The binder covers a patch of helices and loops on a Clp R domain-containing protein from an unclassified Mycobacterium, a surface that mixes charged and polar side chains with small hydrophobic ones. Every structure and outcome here is a computed prediction, with nothing measured.

The target, possibly one domain of the full protein: MFERFTETARQSIVGSQREAKSLNQASVGAELLLVSVLDQPDPILGPILESHGINAAAVRGRIWAVCDAGGETPSGHIPFSPEVKKALELSLRESLGLGHTEIGPLHLLLGVLAEGDNAGVQTLRDLNVDVAALTRELKTRAG

The starting binder, a 113-residue nanobody: QVQLVESGGGLVQPGRSLRLSCAASGYNIKFSRKAWYRQAPGKQRELVASINHHGVTNYADSVKGRFTISRDNGKNTVYLQMNSLKPEDTAVYYCNVGRGLYWGQGTQVTVSS

Predicted structure:
């Protein structure tokens, strides 16, 4: 699976680990993967996010408003949450369904949206993002 | 819109137990920090217990070993089990979701002979 990742998708994964560590989280949540995807430059994803009113600062602000800035951080590597593991599986399915050979930040976002029951999707809804409309546009522009 | 409704408060004798509930509507609390605060007359509101969406808990020193915070995501509800109650636990107890984002109206707990 990870061998299919583009460099910016790999940077999204690395960024999500860094975010989890800085917030003393026991696992990498979908909201942290989301914000790390939003940090990546992408000529297709960026304009779509802007048209839907989505930016990394607003997402981070909401995450901070609702989540706990944790207690003790476990030493070593922070595991992915079950929701993120599923989102990563779905990102591969989204890429293959679009006829693509690689998994980029756009596919990671589609995976988070397809998993659906996670803190990333909740954050977008709290910011009044029309998740269904976003999903449709992402698939249209990718395909 | 978003409502947090506390229940389970009351008057009890020292050494007894109470279980507080906070039912949320209009907002899915599964992914948020959930907490109980309390405020006694003439005192500042203080954190009693918190639980994050991973299940990590924190407790005020004055309640450790006696109180347990828990949640039921299916019922969109957070609980506080209060055992071995002392007169010093007398306060209005408030449910909080997020980092001060949403608050309930409070439920009175009175521990008295």
């Amino acid at each position: 699976m990870f061998e299919r990742f583009t460099e910016t998708a790999r940077q999204s994964i690395v960024g999500s680990q860094r975010e989890a560590k800085s917030l003393n989280q026991a696992s990498v949540g979908a909201e942290l993967l989301l914000v790390s995807v939003l940090d990546q430059p992408d000529p297709i994803l960026g304009p779509i996010l802007e048209s839907h009113g989505i930016n990394a600062a607003a997402v981070r602000g909401r995450i901070w408003a609702v989540c706990d800035a944790g207690g003790e951080t476990p030493s070593g590597h922070i595991p992915f949450s079950p929701e993120v593991k599923k989102a990563l599986e779905l990102s591969l399915r989204e890429s293959l369904g679009l006829g693509h050979t690689e998994i980029g930040p756009l596919h990671l976002l589609l995976g988070v949206l397809a998993e659906g029951d996670n803190a990333g999707v909740q954050t977008l809804r709290d910011l009044n993002v029309d998740v269904a409309a976003l999903t449709r546009e992402l698939k249209t522009r990718a395909g | 819109q978003v409502q947090l409704v506390e229940s389970g408060g009351g008057l009890v004798q020292p050494g007894r137990s109470l279980r507080l509930s906070c039912a949320a509507s209009g907002y899915n609390i599964k992914f948020s920090r959930k907490a109980w605060y309390r405020q006694a007359p003439g005192k500042q509101r203080e954190l009693v217990a918190s639980i994050n969406h991973h299940g990590v808990t924190n407790y005020a020193d004055s309640v450790k070993g006696r109180f347990t915070i828990s949640r039921d995501n299916g019922k969109n509800t957070v609980y506080l089990q209060m055992n071995s109650l002392k007169p010093e636990d007398t306060a209005v107890y408030y449910c909080n979701v997020g980092r001060g984002l949403y608050w309930g109206q409070g439920t009175q707990v009175t521990v008295s002979s």

Numbering runs sequentially along each chain, without an antibody scheme. Substitutions are always in the binder, mostly in its three binding loops, CDR1 to CDR3.

## Positions 99 and 101

In CDR3, Arg99 hydrogen-bonds to the backbone of the target's Trp64 and Ala65 and rests against both, while Leu101 grazes the target's Arg62, Ala65 and Val66. What happens on changing arginine 99 to aspartate and leucine 101 to phenylalanine?

The modelled interaction gets much weaker, and no reliable pose emerges. A negative charge near the target's Asp68 could be responsible, as could the bulkier ring.

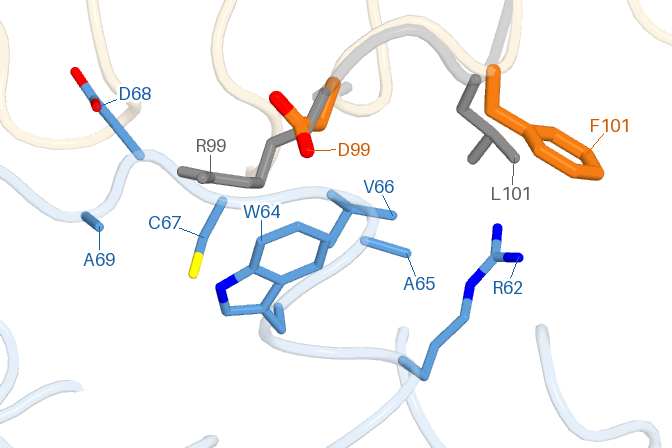
Arginine 99 to aspartate and leucine 101 to phenylalanine, overlaid on the earlier pose near target Arg62 and Trp64 to Ala69, with old side chains gray, new ones orange and target residues blue. Throughout, dashed lines are the polar contacts of just the one model drawn; the text follows the consensus of the predictions, so the two can differ.

## Position 102

Tyr102, also in CDR3, only brushes the target's Arg62. How does tyrosine 102 to valine fare?

The modelled interaction weakens, and the binder's placement becomes uncertain. Valine has neither the ring nor the hydroxyl, so one of these may matter more than the light contact suggests.

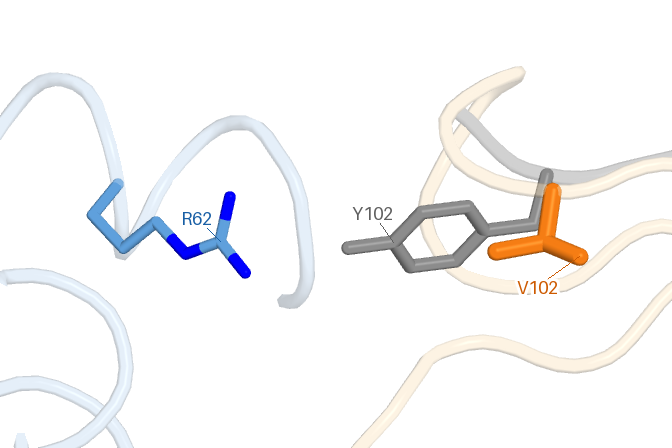
Tyrosine 102 to valine, beside target Arg62.

## Position 99

Arg99 lies along the target's Trp64 and Ala65. What does arginine 99 to methionine do on its own?

It makes the modelled interaction far weaker, with no trustworthy pose. Methionine is long and flexible but a poor hydrogen-bonding partner, which may suit the exposed target backbone badly.

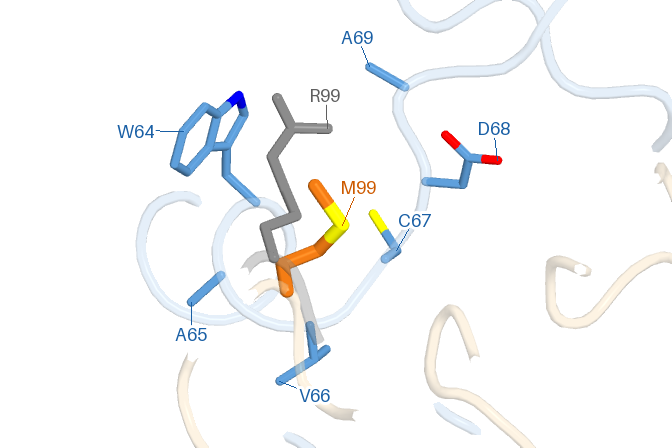
Arginine 99 to methionine, overlaid on the earlier pose near target Trp64 to Ala69.

## Position 31

Phe31 in CDR1 sits against the target's Asp117, Asn118 and Ala119. What follows from phenylalanine 31 to leucine?

The modelled interaction is much weaker, and the binder finds no definite position. Leucine is also hydrophobic, so the missing feature is probably the flat ring.

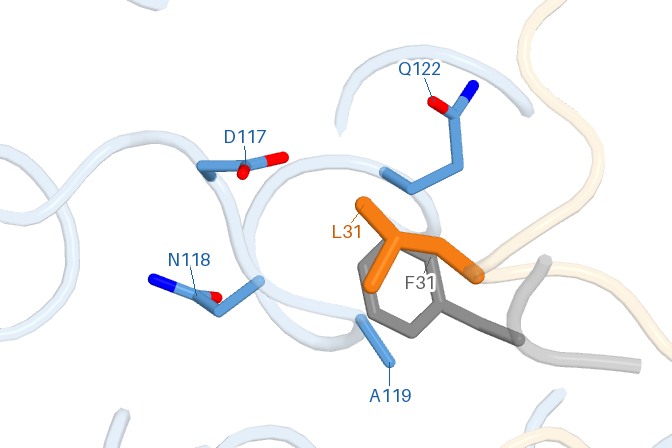
Phenylalanine 31 to leucine, near target Asp117, Asn118, Ala119 and Gln122.

## Position 28

Asn28 in CDR1 makes glancing contact with the target's Gln122. What is the effect of asparagine 28 to aspartate?

The modelled interaction gets stronger, and this variant becomes the best design so far. The backbone of Asp28 hydrogen-bonds to Gln122, although its charge lies near the like-charged Asp117 of the target. Aspartate may settle the loop into a shape that outweighs the repulsion.

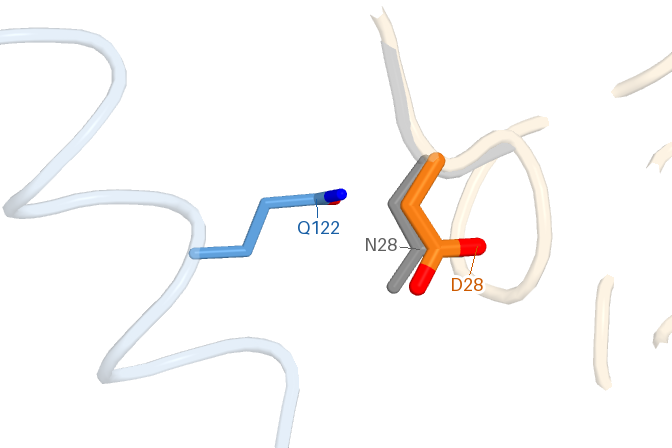
Asparagine 28 to aspartate, beside target Gln122.

## Position 28 again

With Asp28 carried forward, bonded to the target's Gln122 and close to its Asp117, where does aspartate 28 to histidine lead?

It leads to a far weaker modelled interaction and an unresolved pose. Removing the charge repulsion is evidently not enough; perhaps the loop needs a compact residue here.

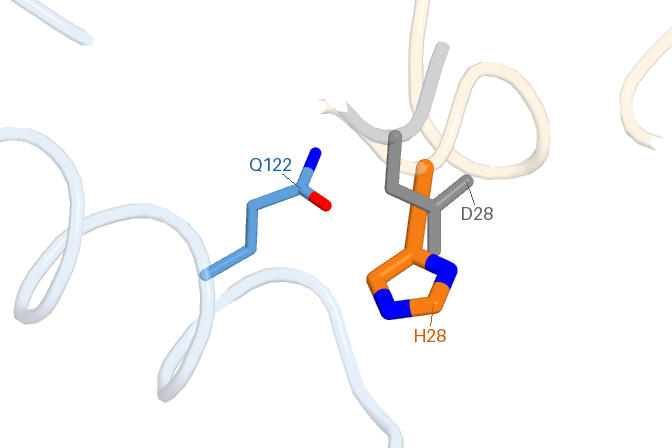
Aspartate 28 to histidine, beside target Gln122.

## Back to position 102

In the best design so far, Tyr102 hydrogen-bonds to the target's Arg62. What about tyrosine 102 to aspartate?

The modelled interaction weakens sharply, leaving no dependable pose. Aspartate can pair with arginine in principle, but it may be too short to reach from here.

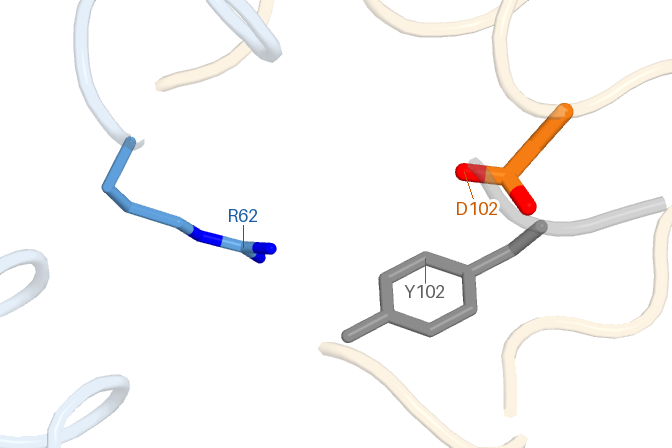
Tyrosine 102 to aspartate, beside target Arg62.

## Position 98

Gly98 in CDR3 just meets the target's Ala65 and Val66. How does the complex respond to glycine 98 to tyrosine?

Its modelled interaction gets much weaker, and the binder cannot be placed with confidence. A large ring may not fit so close to the helix, or the loop may need glycine's backbone freedom.

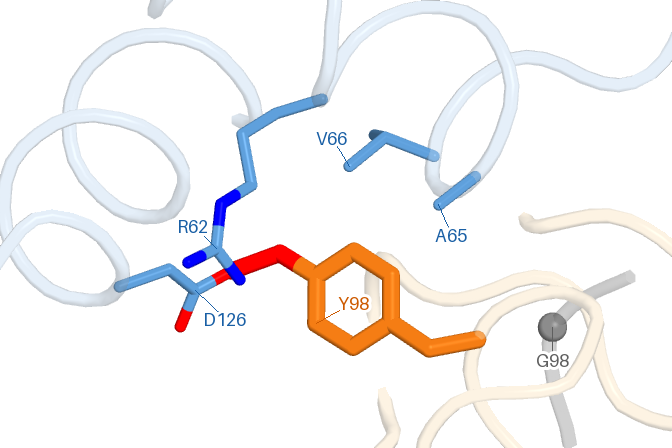
Glycine 98 to tyrosine, near target Arg62, Ala65, Val66 and Asp126.

## Position 101

Leu101 lightly touches the target's Arg62, Ala65 and Val66. What comes of leucine 101 to tyrosine?

A much weaker modelled interaction results, without a settled pose. Light contact need not mean spare room, and a rigid ring may crowd the helix.

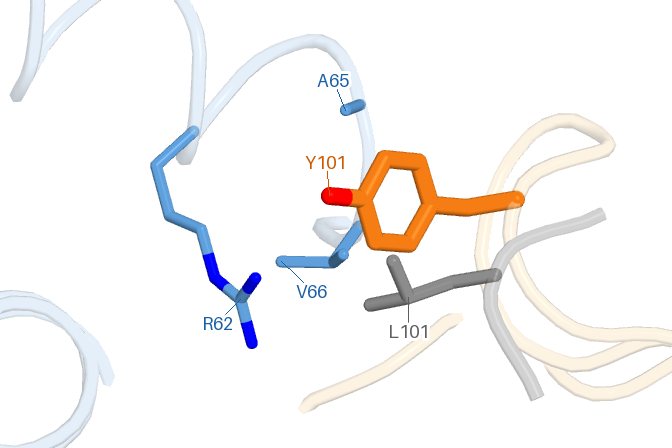
Leucine 101 to tyrosine, near target Arg62, Ala65 and Val66.

## Another residue at 102

Tyr102 still holds its hydrogen bond to the target's Arg62. What does tyrosine 102 to threonine bring?

The modelled interaction becomes far weaker, and Thr102 keeps no consistent contact with the target. Threonine has a hydroxyl but is short, like valine and aspartate, so tyrosine's reach is the likely common factor.

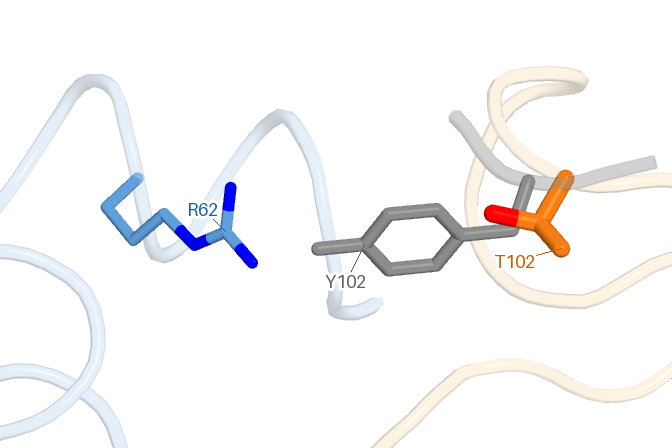
Tyrosine 102 to threonine, beside target Arg62.

## Position 54

His54 in CDR2 skims the target's Gln25 and Ser27. How does histidine 54 to aspartate turn out?

The modelled interaction is greatly weakened. Asp54 only grazes the target's Ala26, and elsewhere the binder's Tyr27 loses its hydrogen bond to the target's Asp126. That distant loss suggests the whole binder shifts, possibly because this acidic surface disfavors another negative charge here.

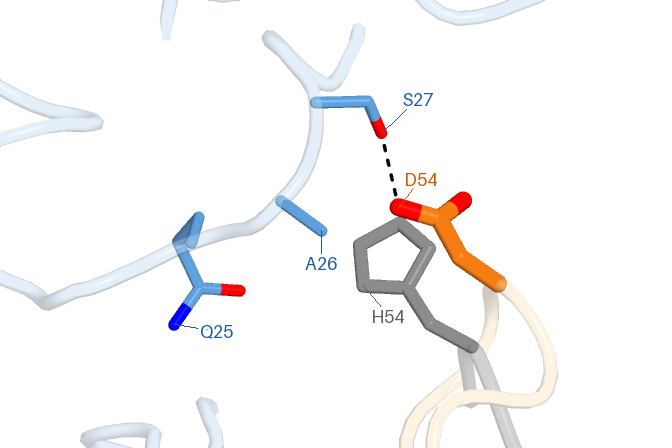
Histidine 54 to aspartate, near target Gln25, Ala26 and Ser27.

## Position 101 again

Leu101 remains at the edge of the target's Arg62, Ala65 and Val66. What happens with leucine 101 to tryptophan?

The modelled interaction gets far weaker, and no clear pose forms. All three aromatic replacements have now fared badly, two of them alone, which points to limited space.

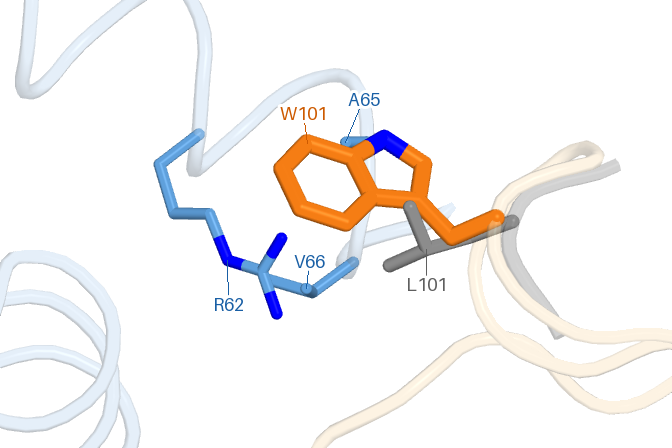
Leucine 101 to tryptophan, near target Arg62, Ala65 and Val66.

## Positions 31 and 53

Phe31 now lies against the target's Gln122 as well as Asp117 to Ala119, while His53 in CDR2 brushes the target's Gln25 and Glu31. What do phenylalanine 31 to isoleucine and histidine 53 to tyrosine do together?

They leave the modelled interaction much weaker and the pose uncertain. Losing the ring at 31 echoes the leucine result, but the larger residue at 53 may also contribute.

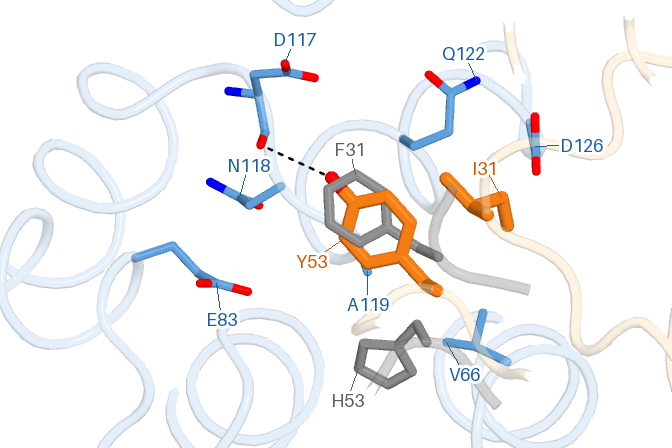
Phenylalanine 31 to isoleucine and histidine 53 to tyrosine, near target Val66, Asp117 to Ala119 and Gln122.

## Positions 30 and 99

Lys30 in CDR1 forms a salt bridge with the target's Asp117. Arg99 now forms one with the target's Asp68, alongside its contacts with Trp64 and Ala65. What is the result of lysine 30 to glutamine with arginine 99 to lysine?

The modelled interaction weakens greatly. Gln30 hardly reaches Asp117, while Lys99 hydrogen-bonds to the target backbone at Trp64, Ala65 and Cys67, and the binder's His54 gains a bond to the target's Gln25. Both salt bridges are gone, a plausible cause, though their shares cannot be separated.

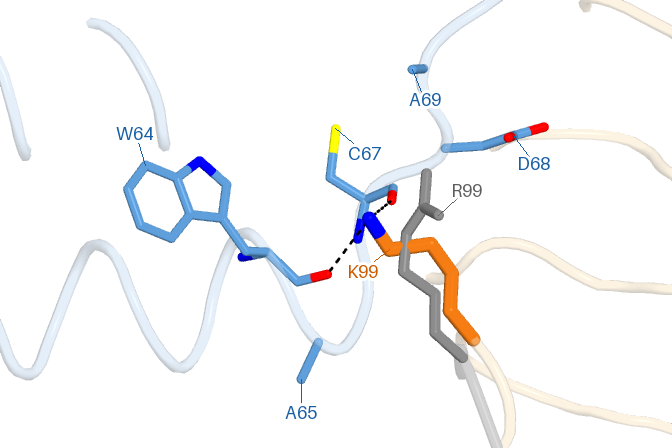
Arginine 99 to lysine, near target Trp64, Ala65, Cys67 and Asp68.

## Another residue at 31

Phe31 still covers the target's Asp117, Asn118, Ala119 and Gln122. How does phenylalanine 31 to histidine compare?

The modelled interaction strengthens, making this the best design so far. His31 rests on Asp117 to Ala119 and hydrogen-bonds to the Asp117 side chain and the backbone of Asp117 and Asn118. The binder's Lys30 and His53 gain packing against the target's Asp117 and Glu31, respectively, while its Tyr27 and Asp28 lose packing and a hydrogen bond, respectively, at Gln122. Histidine probably suits this polar loop because it keeps a flat ring and adds hydrogen-bonding nitrogens.

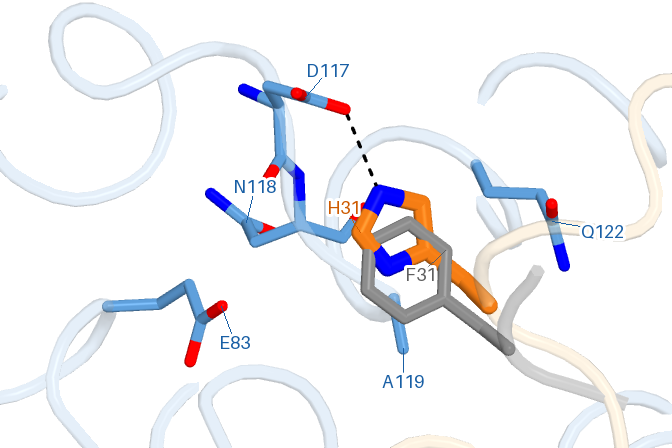
Phenylalanine 31 to histidine, near target Glu83, Asp117 to Ala119 and Gln122.

## Positions 28 and 53

With His31 retained, Asp28 only grazes the target's Gln122, and His53 hydrogen-bonds to the target's Glu31 while lying against it and Cys67. What follows from aspartate 28 to glutamine plus histidine 53 to tyrosine?

The modelled interaction gets much weaker, with no credible pose. Tyrosine may disrupt the fit at Glu31, but it is never tested alone, and a larger residue at 28 has already proved costly.

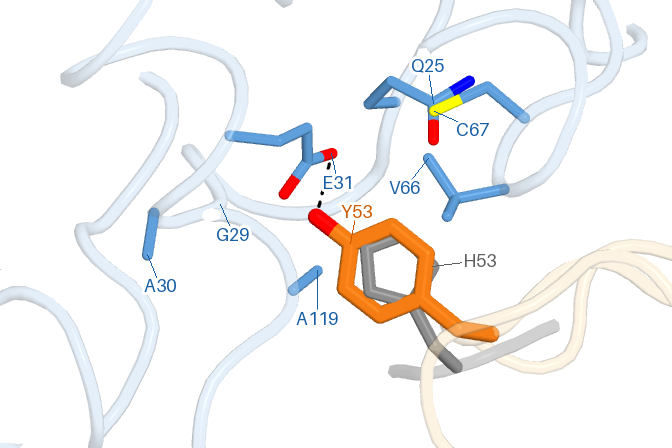
Histidine 53 to tyrosine, near target Gln25, Glu31, Val66, Cys67 and Ala119.

## Positions 56 and 99

Val56 in CDR2 scarcely touches the target's Ala26. Arg99 lies against the target's Trp64, Ala65 and Cys67, bonding to the backbone of the first two. What happens with valine 56 to serine and arginine 99 to serine?

The modelled interaction gets stronger, and both substitutions enter the best design so far. Ser56 still only brushes Ala26, while Ser99 nestles against the target's Ala65 and Val66 and bonds through its backbone to Arg62.

Elsewhere, the binder's Ser50 and Asn52 gain hydrogen bonds to the target's Asp68 and Cys67 backbone, and its Tyr27 regains packing on Gln122. In exchange, Tyr27 loses its bond to Arg62, Lys30 its packing on Asp117, and the binder's Arg33 its backbone bond to Val66. A small, neutral residue at 99 may let the binder reseat itself, but neither substitution can be credited alone.

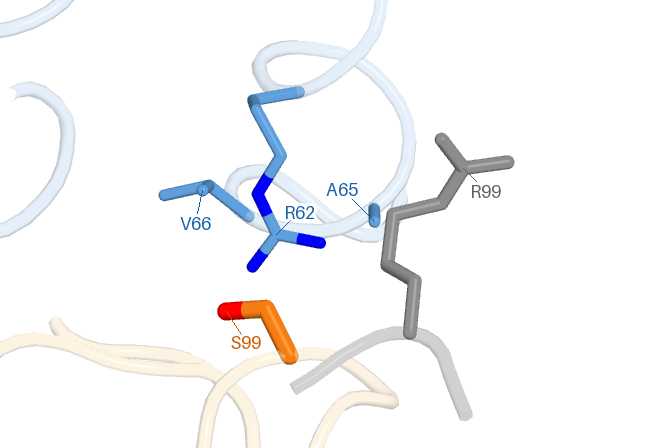
Arginine 99 to serine, with the old binder overlaid on the new pose near target Arg62, Ala65 and Val66.

## Position 27

The binder's Tyr27, in CDR1, packs against and hydrogen-bonds to the target's Gln122 and Asp126. What does tyrosine 27 to serine do?

The modelled interaction becomes far weaker, and the new serine has no lasting target contact. The binder's Arg33 and Ser99 gain contacts with the target's Val66 and Ala65, but His53 loses its packing on Val66 and Cys67, and His54 its bond to the target's Ser27. Tyrosine probably anchors the pose with a ring and a reach that serine lacks.

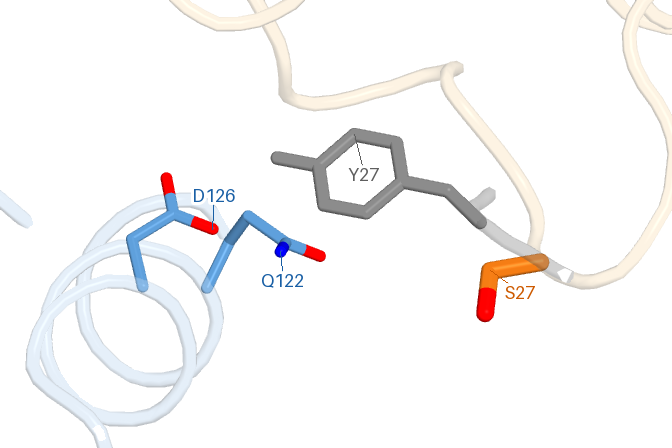
Tyrosine 27 to serine, near target Gln122 and Asp126.

## What this target wants

The best design overall carries asparagine 28 to aspartate, phenylalanine 31 to histidine, valine 56 to serine and arginine 99 to serine. Its modelled interaction is much stronger than at the start, and its interface is predicted with confidence.

Its sequence: QVQLVESGGGLVQPGRSLRLSCAASGYDIKHSRKAWYRQAPGKQRELVASINHHGSTNYADSVKGRFTISRDNGKNTVYLQMNSLKPEDTAVYYCNVGSGLYWGQGTQVTVSS

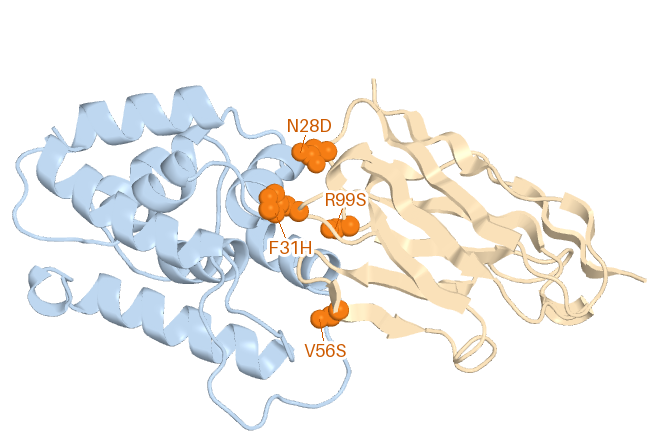
The whole final complex, with the target pale blue, the binder pale orange and side chains that differ from the start as orange spheres.

The predictions favor polar rings and positive charges facing the target's acidic residues. In CDR1, that means Tyr27 against the target's Gln122 and Asp126, with Lys30 and His31 at its Asp117. The target's Asp68 takes a salt bridge from the binder's Arg33 and hydrogen bonds from Ser50 and Asn58, all untested positions. In CDR2, His53 meets the target's Glu31 and His54 its Ser27.

Along the target's helix from Arg62 to Val66, the models prefer a compact CDR3 with Gly98, Ser99 (supported only together with Ser56) and Leu101. They also favor keeping Asp28 and Tyr102, although neither is a main contact in the final pose. They disfavor aromatics at 98 or 101, larger residues at 28, aliphatic side chains at 31, methionine at 99, aspartate at 54, and short replacements for either Tyr27 or Tyr102.